Engineer: The target is a nonstructural protein from unclassified Microviridae, possibly one domain of it: MILSVYSIRDCKSGFLRPSVDINDLVAIRAFSHAVVNSPDVLSSYCKDFDLYQIATFDDETGEISPIFPPAHIISGPDAFRQLAGSGGDV

The starting antibody Fv, with heavy (HC) and light (LC) chains each numbered sequentially: VH: DVQLVESGGGLVQPGGSRKLSCAASGFTFDDYNMHWVRQAPEKGLEWVAYISDDSDLIYYADTVKGRFTISRDNPKNTLFLQMTSLRSEDTAMYYCARNDFDTFSGTFSMDVWGAGTTVTVSS VL: DIQLTQSPASLAVSLGQRVTISCRASESLDNMLGIQLQWYQQKPGQPPKLLIYAASNLESGVPARFSGSGSGTDFSLNIHPVEEDDIAMYFCQQSYQIPRTFGGGTKLEIK

A model of the two together, with the target as the first chain:
């Protein structure tokens, strides 16, 4: 199976530890949950987090294939608005 | 030297009000999100409130929501907790704590604490 | 809210022994950012002090005889060898979500 490799980019420190998910939808949900519960993500200082896809991973062969430049998936503010607005708090 | 110093505690009657202060020194206060945490006598720690560095994001524990107001004065390097409608259950040592984000581990922590100030709510 | 359950509530050990303090979370503390579990030490008459962040990383200046482990819902703080300076309350704390919550604490005494 070809999986997707994601990384959260902190605008101050760069790309954080990567994670592996089956698709963007799963990764966006995980990222959105972290953003809603992590107030520092939405700080007005350059600490905004963005979600990128940085590679694919073949779980049969162990091959990692990079995606460069990294593909932007969603911004922290957009993920916050999506989850906070849809989580029954509209 | 990084330091947080709370003041403004004391004895207060039920239903009364009290404003706590936390003076910060030794770091750029404007760059840090802040917490209030309390500890009742011989009890554990209870998180009370959070404020972002620019005051845009503010959260409260359900036990204090509607009664306590967190605020900050960045030019004066000071954090505040305005407490109203005080109850006996609010009797505690009140600490201010600095929020830190470790970019390597991706984890938030309270890395610097003040010595605390005691609020006693008693008739 | 995430409940953190510490055990034991208290213990007394001899100098040089090993201590293991357990923290169990009501739900997983792993998120996309990392493992959202911290340990604090509170000596008598003092404020809490950060010991360990992200379950296993020692805060600067913390002696190597402290160590942490775990992920998901099960976490441990280990002290070996125990020294007299370690007489304190120990608290786990989660940063996974608001509200932040602490464990009930573990009191360590020396026999």
């Amino acid at each position: 199976m070809i999986l997707s490799v994601y990384s959260i980019r902190d605008c101050k420190s760069g790309f954080l530890r990567p994670s592996v998910d089956i698709n963007d939808l799963v990764a966006i949900r995980a990222f959105s949950h972290a953003v809603v519960n992590s107030p520092d993500v939405l700080s007005s200082y350059c600490k905004d987090f963005d979600l990128y896809q940085i590679a694919t991973f073949d779980d049969e062969t162990g091959e990692i294939s990079p995606i460069f430049p990294p593909a932007h998936i969603i911004s922290g503010p957009d993920a916050f608005r999506q989850l906070a607005g849809s989580g029954g708090d509209v | 030297d990084v330091q947080l110093v709370e003041s403004g505690g004391g004895l207060v009657q039920p239903g009364g009000s009290r404003k706590l202060s936390c003076a910060a020194s030794g770091f750029t206060f404007d760059d840090y999100n802040m917490h209030w945490v309390r500890q009742a006598p011989e009890k554990g720690l209870e998180w009370v409130a959070y404020i972002s560095d620019d005051s845009d994001l503010i959260y409260y524990a359900d036990t204090v929501k509607g009664r306590f107001t967190i605020s900050r004065d960045n030019p004066k390097n000071t954090l505040f907790l305005q407490m109203t409608s005080l109850r006996s259950e609010d009797t505690a040592m009140y600490y201010c704590a600095r929020n830190d984000f470790d970019t390597f581990s991706g984890t938030f922590s309270m890395d610097v604490w003040g010595a605390g100030t005691t609020v006693t709510v008693s008739s | 809210d995430i409940q953190l359950t510490q055990s034991p509530a208290s213990l007394a050990v001899s100098l040089g022994q090993r201590v293991t303090i357990s923290c169990r979370a009501s739900e997983s503390l792993d998120n996309m950012l990392g493992i959202q579990l911290q340990w604090y030490q509170q000596k008598p008459g003092q404020p809490p002090k950060l010991l360990i962040y992200a379950a296993s990383n020692l805060e600067s200046g913390v002696p190597a005889r402290f160590s942490g482990s775990g992920s998901g819902t099960d976490f441990s703080l280990n002290i070996h060898p125990v020294e007299e300076d370690d007489i304190a309350m120990y608290f786990c704390q989660q940063s996974y979500q608001i509200p932040r919550t602490f464990g009930g604490g573990t009191k360590l005494e020396i026999k």

Analyst: All structures and binding changes here are computed predictions, not measurements.

Engineer: The first trial is LC Gly34Asp, where the glycine grazes target Arg17. Judge the variant: does binding drop?

Analyst: Yes, predicted binding drops. The model cannot place the variant reliably, so the cause is unclear, though the loop may need glycine's small size or flexibility.

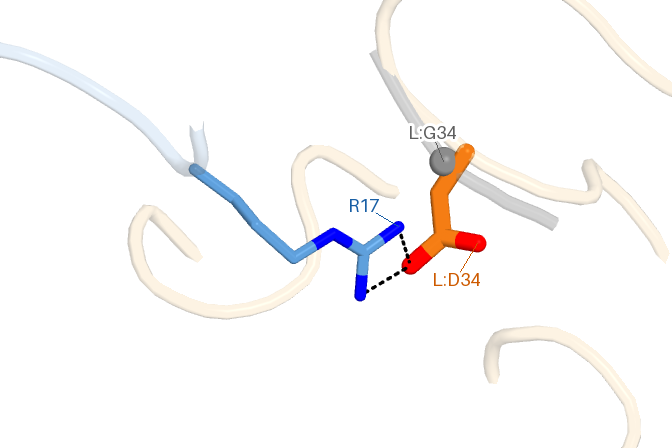
LC Gly34Asp beside target Arg17, with the old side chain gray, the new one orange and target residues blue. Throughout, dashed lines are the polar contacts of just the one model drawn; the discussion ignores those that don't recur across predictions.

Engineer: LC Ile35 has no consistent target contact. Does Ile35Leu compromise recognition?

Analyst: No, predicted recognition is essentially unaffected. Leucine makes no consistent contact either, and we keep isoleucine.

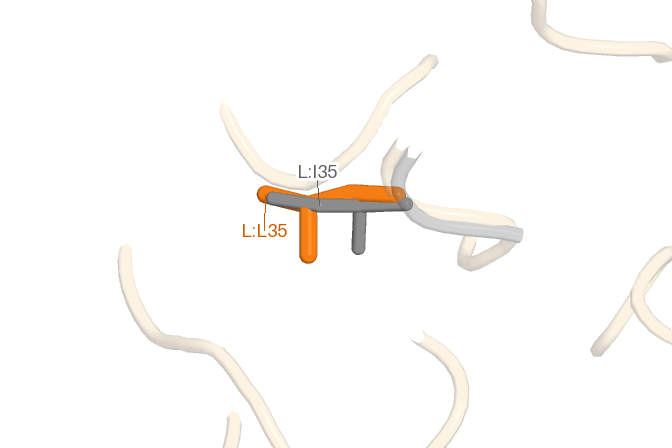
LC Ile35Leu, with no target residue close enough to draw.

Engineer: LC Ile98 rests against target Pro39. Will the target be bound less tightly after Ile98Met?

Analyst: No, about equally tightly in the model. Methionine covers the same proline, apparently adding nothing, so the starting sequence remains the working design.

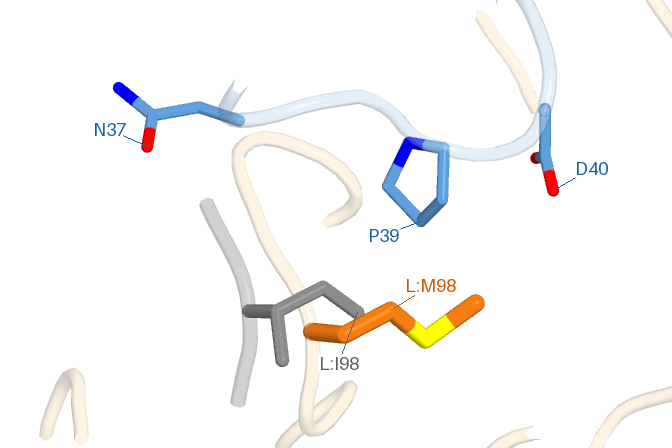
LC Ile98Met near target Asn37, Pro39 and Asp40.

Engineer: LC Met32 nestles among target Ile8, Ala30, Phe31 and Leu51, while LC Gly34 skims target Arg17. Statement: LC Met32Thr + Gly34Phe would impair recognition. True?

Analyst: True, predicted recognition is severely impaired, and no dependable arrangement emerges. Threonine may underfill the hydrophobic patch, or phenylalanine may crowd the loop.

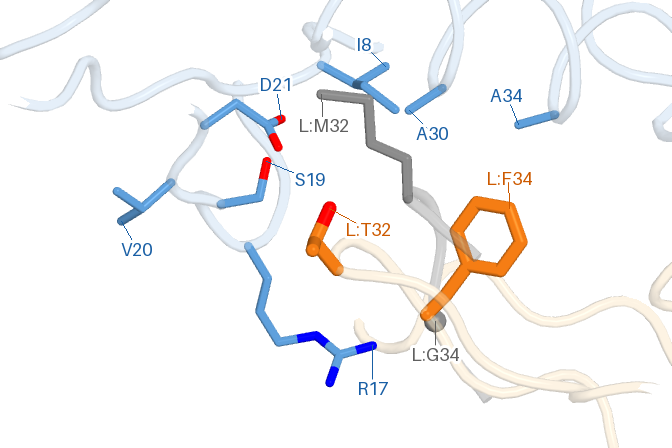
LC Met32Thr + Gly34Phe laid onto the earlier design's pose, near target Ile8, Arg17, Ala30 and Ala34.

Engineer: LC Leu33 touches target Ile8, Ala34 and Phe49, and its backbone hydrogen-bonds to target Arg17. Judge Leu33Phe: does binding drop?

Analyst: No, predicted binding climbs, and this becomes the working design. Phenylalanine loses the backbone bond but keeps the other contacts and adds target Leu16 and Val41, probably filling the hydrophobic pocket more completely. Elsewhere, HC Phe101 gains target Asp40 and Val41, and HC Asp54 bonds to target Tyr45.

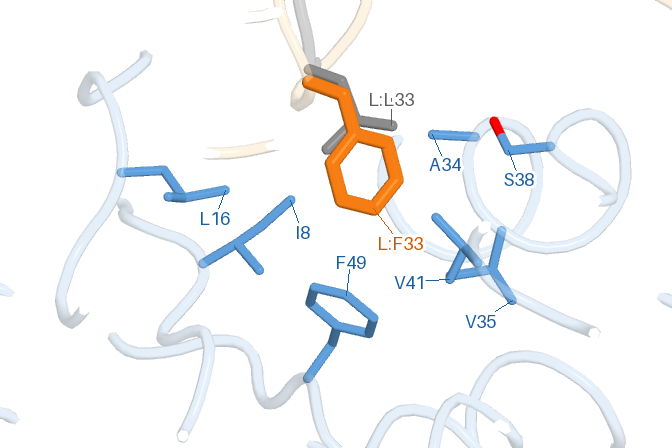
LC Leu33Phe among target Ile8, Leu16, Ala34, Val41 and Phe49.

Engineer: LC Met32 and Phe33 now occupy neighboring hydrophobic sites that share target Ile8. Does LC Met32Phe + Phe33Leu compromise recognition?

Analyst: Yes, predicted recognition is badly compromised, with no trustworthy placement. The pair undoes the previous substitution, and a rigid ring may also fit poorly where flexible methionine sits.

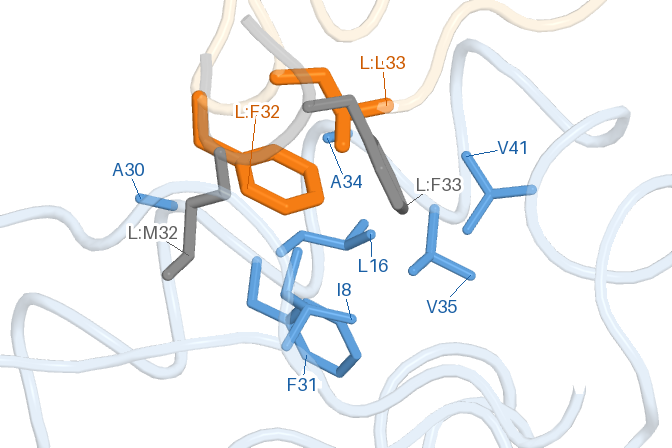
LC Met32Phe + Phe33Leu near target Ile8, Leu16, Phe31 and Val41.

Engineer: HC Tyr50 contacts target Pro39 and hydrogen-bonds to target Asp40, LC Phe33 fills its pocket, and LC Tyr96 meets target His33. Will the target be bound less tightly after HC Tyr50His + LC Phe33Met + LC Tyr96Trp?

Analyst: Yes, less tightly in the model. Histidine only brushes tyrosine's partners, methionine misses target Ala34 and Val41, and tryptophan shifts to target Asn37. Thinner packing may outweigh a new salt bridge between LC Arg100 and target Asp40.

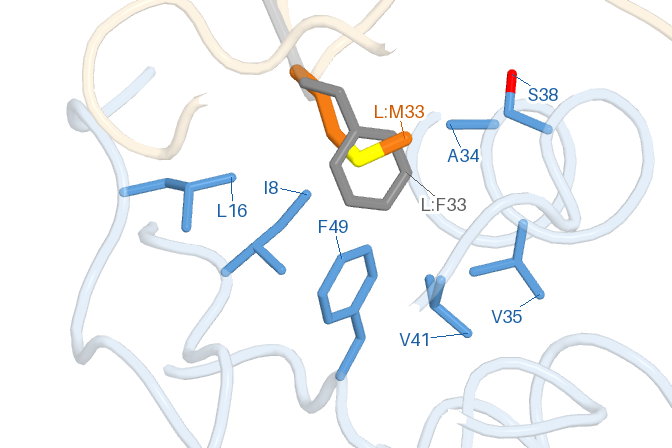
LC Phe33Met among target Ile8, Leu16, Ala34, Val41 and Phe49.

Engineer: HC Thr103 hydrogen-bonds to target Asp10 and touches target Leu16 and Phe49, as LC Phe33 also touches that hydrophobic pair. Statement: HC Thr103Ile + LC Phe33Leu would impair recognition. True?

Analyst: True, and the predicted loss is large. Isoleucine lies against target Ser13 and Leu16 but has no hydroxyl for Asp10, while leucine makes only glancing pocket contacts. Both could contribute.

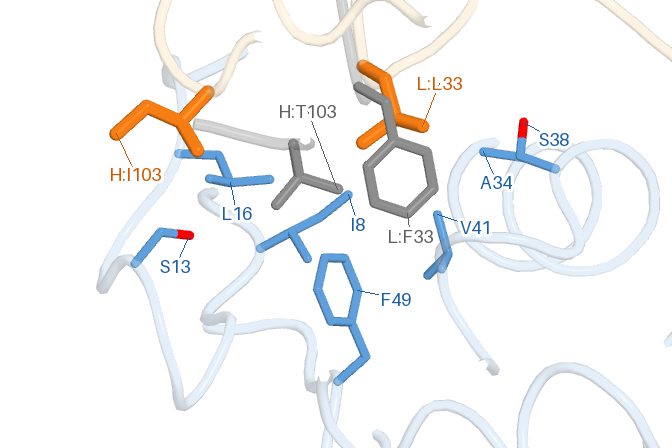
LC Phe33Leu + HC Thr103Ile near target Ile8, Ser13, Leu16 and Phe49.

Engineer: Take HC Thr103Met + HC Phe104Lys + LC Met32Val. The old residues contact target Asp10, Ser13 and the patch around Phe31, respectively. Does binding drop?

Analyst: Yes, predicted binding drops. Methionine touches target Asp10 without the hydrogen bond, lysine finds no lasting partner, and valine falls short of target Leu51. Any of these could be responsible.

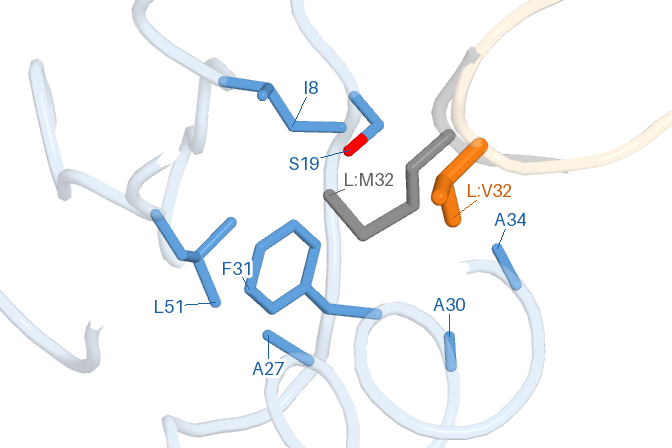
LC Met32Val among target Ile8, Ala30, Phe31 and Leu51.

Engineer: HC Asn99 hydrogen-bonds to target Asp40, LC Phe33 sits in its pocket, and LC Tyr96 touches target His33. Does HC Asn99Asp + LC Phe33Ser + LC Tyr96Val compromise recognition?

Analyst: Yes, heavily, by prediction. The model settles on no convincing complex. Charge repulsion at target Asp40 and the removal of two aromatic rings are plausible causes.

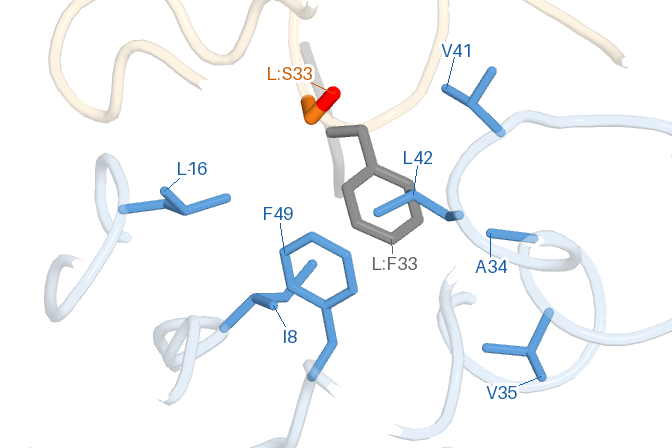
LC Phe33Ser near target Ile8, Leu16, Val41 and Phe49.

Engineer: HC Tyr59 leans on target Pro39, and LC Ser95 grazes target Asn37. Will the target be bound less tightly after HC Tyr59Trp + LC Ser95Gln?

Analyst: Yes, computed binding is weaker. Tryptophan keeps the proline contact and glutamine remains peripheral, which explains little. Elsewhere, HC Asp54 and Phe101 lose contacts, perhaps reflecting a shifted fit.

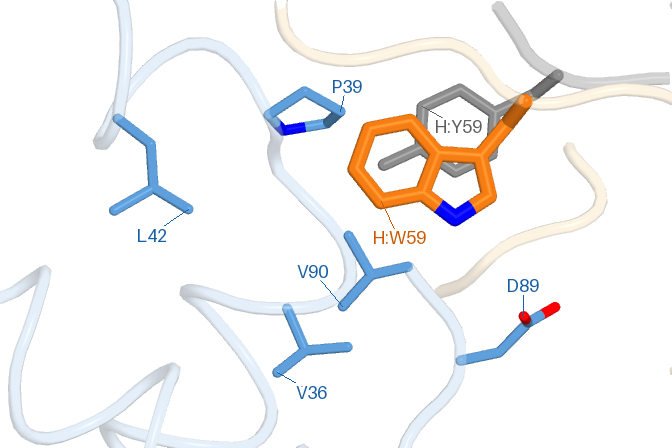
HC Tyr59Trp near target Val36, Pro39 and Leu42.

Engineer: HC Asn33 bonds to target Asp40 and Ser43, HC Tyr50 engages target Pro39 and Asp40, and LC Ile98 meets target Asn37 and Pro39. Statement: HC Asn33Gln + HC Tyr50Val + LC Ile98Tyr would impair recognition. True?

Analyst: True, predicted recognition is impaired. Glutamine keeps the Asp40 bond but not the Ser43 one, and the new tyrosine retains isoleucine's partners. Valine loses touch with the target, so the missing ring is a reasonable suspect.

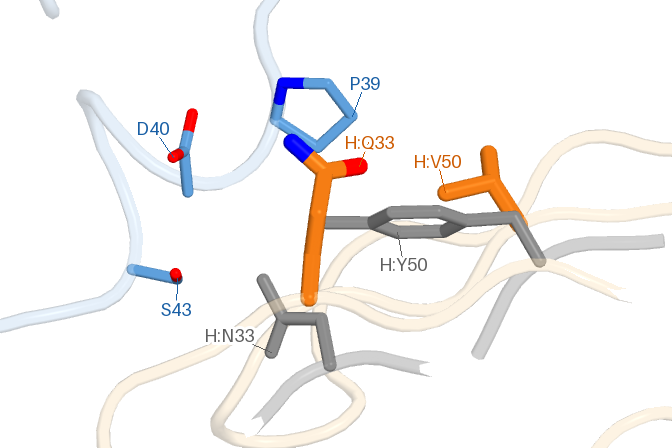
HC Asn33Gln + Tyr50Val near target Pro39, Asp40 and Ser43.

Engineer: HC Phe108 skims target Ser38 and Asp40. LC Ile98 touches target Pro39 and bonds through its backbone to target Asn37. Judge HC Phe108Asn + LC Ile98Leu: does binding drop?

Analyst: No, predicted binding holds about steady. Asparagine is just as peripheral, and leucine keeps the backbone bond while HC Leu57 picks up the Pro39 contact it loses. Both positions seem tolerant, and the working design stays unchanged.

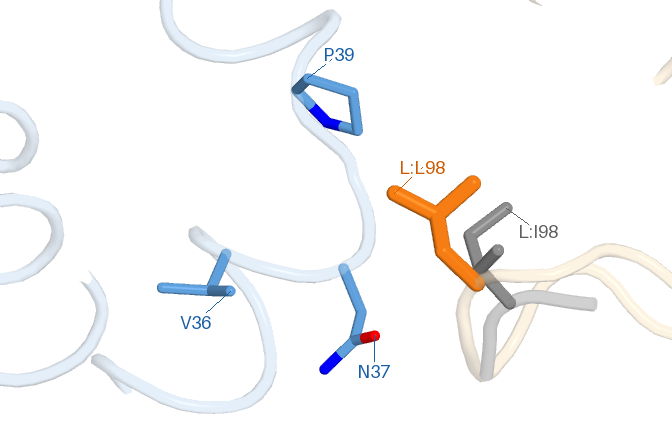
LC Ile98Leu near target Val36, Asn37 and Pro39.

Engineer: HC Asn33 bonds to target Asp40 and Ser43, and LC Tyr96 rests on target His33. Does HC Asn33Lys + LC Tyr96Trp compromise recognition?

Analyst: Yes, predicted recognition is compromised. Lysine lies against target Tyr45 instead of pairing with Asp40, while tryptophan touches target His33 and Asn37. The lost hydrogen bonds may matter, but neither substitution is isolated.

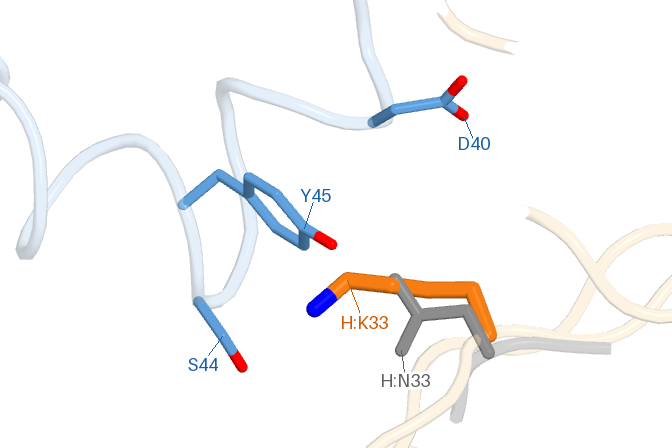
HC Asn33Lys near target Asp40, Ser44 and Tyr45, with the old binder laid onto the new pose.

Engineer: HC Thr103 contacts target Asp10, Leu16 and Phe49, HC Ser105 has no regular partner, and LC Gln97 brushes target His33 and Asn37. Will the target be bound less tightly after HC Thr103Ser + HC Ser105Glu + LC Gln97Leu?

Analyst: No, more tightly in the model, and all three enter the working design. Serine keeps the Asp10 bond, glutamate makes no consistent contact, and leucine settles against target Asn37. Better packing with a preserved hydroxyl may explain it, although HC Asn33 loses its bond to target Asp40.

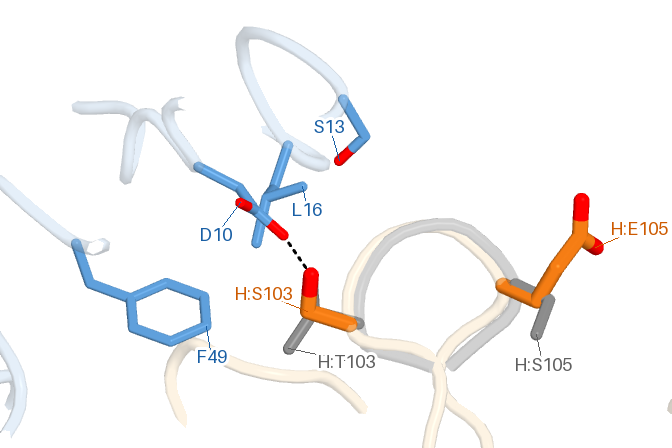
HC Thr103Ser + Ser105Glu near target Asp10, Ser13, Leu16 and Phe49.

Engineer: HC Tyr50 covers target Pro39 and bonds to target Asp40, while LC Asp30 has no stable contact. Statement: HC Tyr50Phe + LC Asp30Thr would impair recognition. True?

Analyst: Not true; predicted recognition improves, and both are kept. Phenylalanine still covers the proline, suggesting that the ring matters more than the hydroxyl. Threonine makes no stable contact, and the contacts leave the gain largely unexplained.

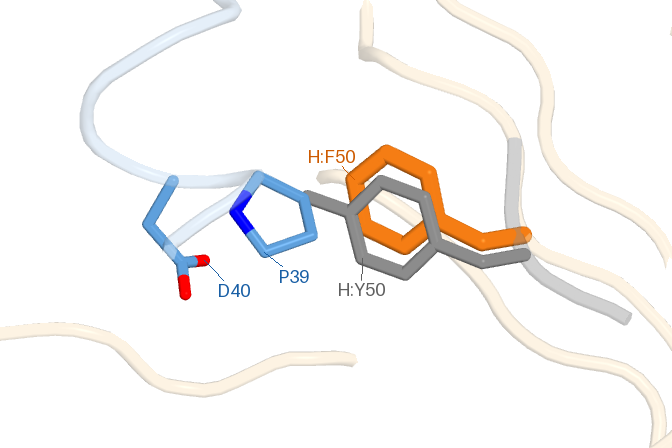
HC Tyr50Phe beside target Pro39 and Asp40.

Engineer: Which design is best overall?

Analyst: The one carrying HC Tyr50Phe + Thr103Ser + Ser105Glu and LC Asp30Thr + Leu33Phe + Gln97Leu. Its predicted binding is far better than the start's, with moderate confidence in the interface.

Its sequence: VH: DVQLVESGGGLVQPGGSRKLSCAASGFTFDDYNMHWVRQAPEKGLEWVAFISDDSDLIYYADTVKGRFTISRDNPKNTLFLQMTSLRSEDTAMYYCARNDFDSFEGTFSMDVWGAGTTVTVSS VL: DIQLTQSPASLAVSLGQRVTISCRASESLTNMFGIQLQWYQQKPGQPPKLLIYAASNLESGVPARFSGSGSGTDFSLNIHPVEEDDIAMYFCQQSYLIPRTFGGGTKLEIK

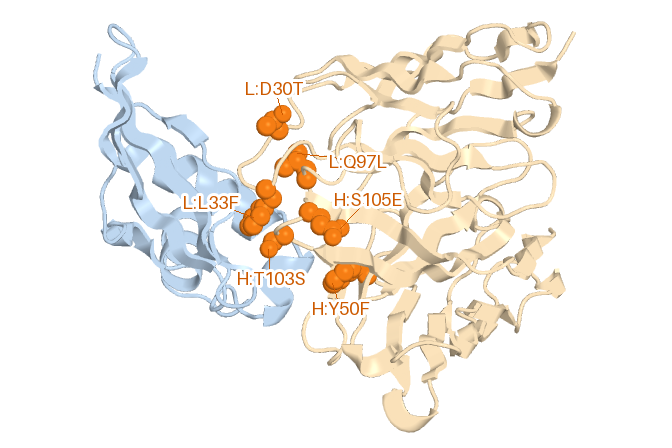
The whole final complex, with the target pale blue, the binder pale orange and side chains that differ from the start as orange spheres.

Engineer: What does this target want from a binder?

Analyst: The predictions favor hydrophobic packing from the first LC binding loop. LC Phe33, the only improvement isolated, fills the pocket of target Ile8, Leu16, Ala34, Val41 and Phe49, while long, flexible LC Met32 reaches target Phe31 and Leu51.

They also favor a six-membered ring at HC 50 and tyrosine at HC 59 against target Pro39, neutral HC Asn99 bonding to target Asp40, and a small hydroxyl side chain at HC 103 for target Asp10. LC Tyr96 and Leu97 cover target His33 and Asn37.

They argue against shrinking LC 32 or 33, replacing LC Gly34 or HC Asn33, and losing the HC 103 hydroxyl, though most of that evidence comes from combined substitutions.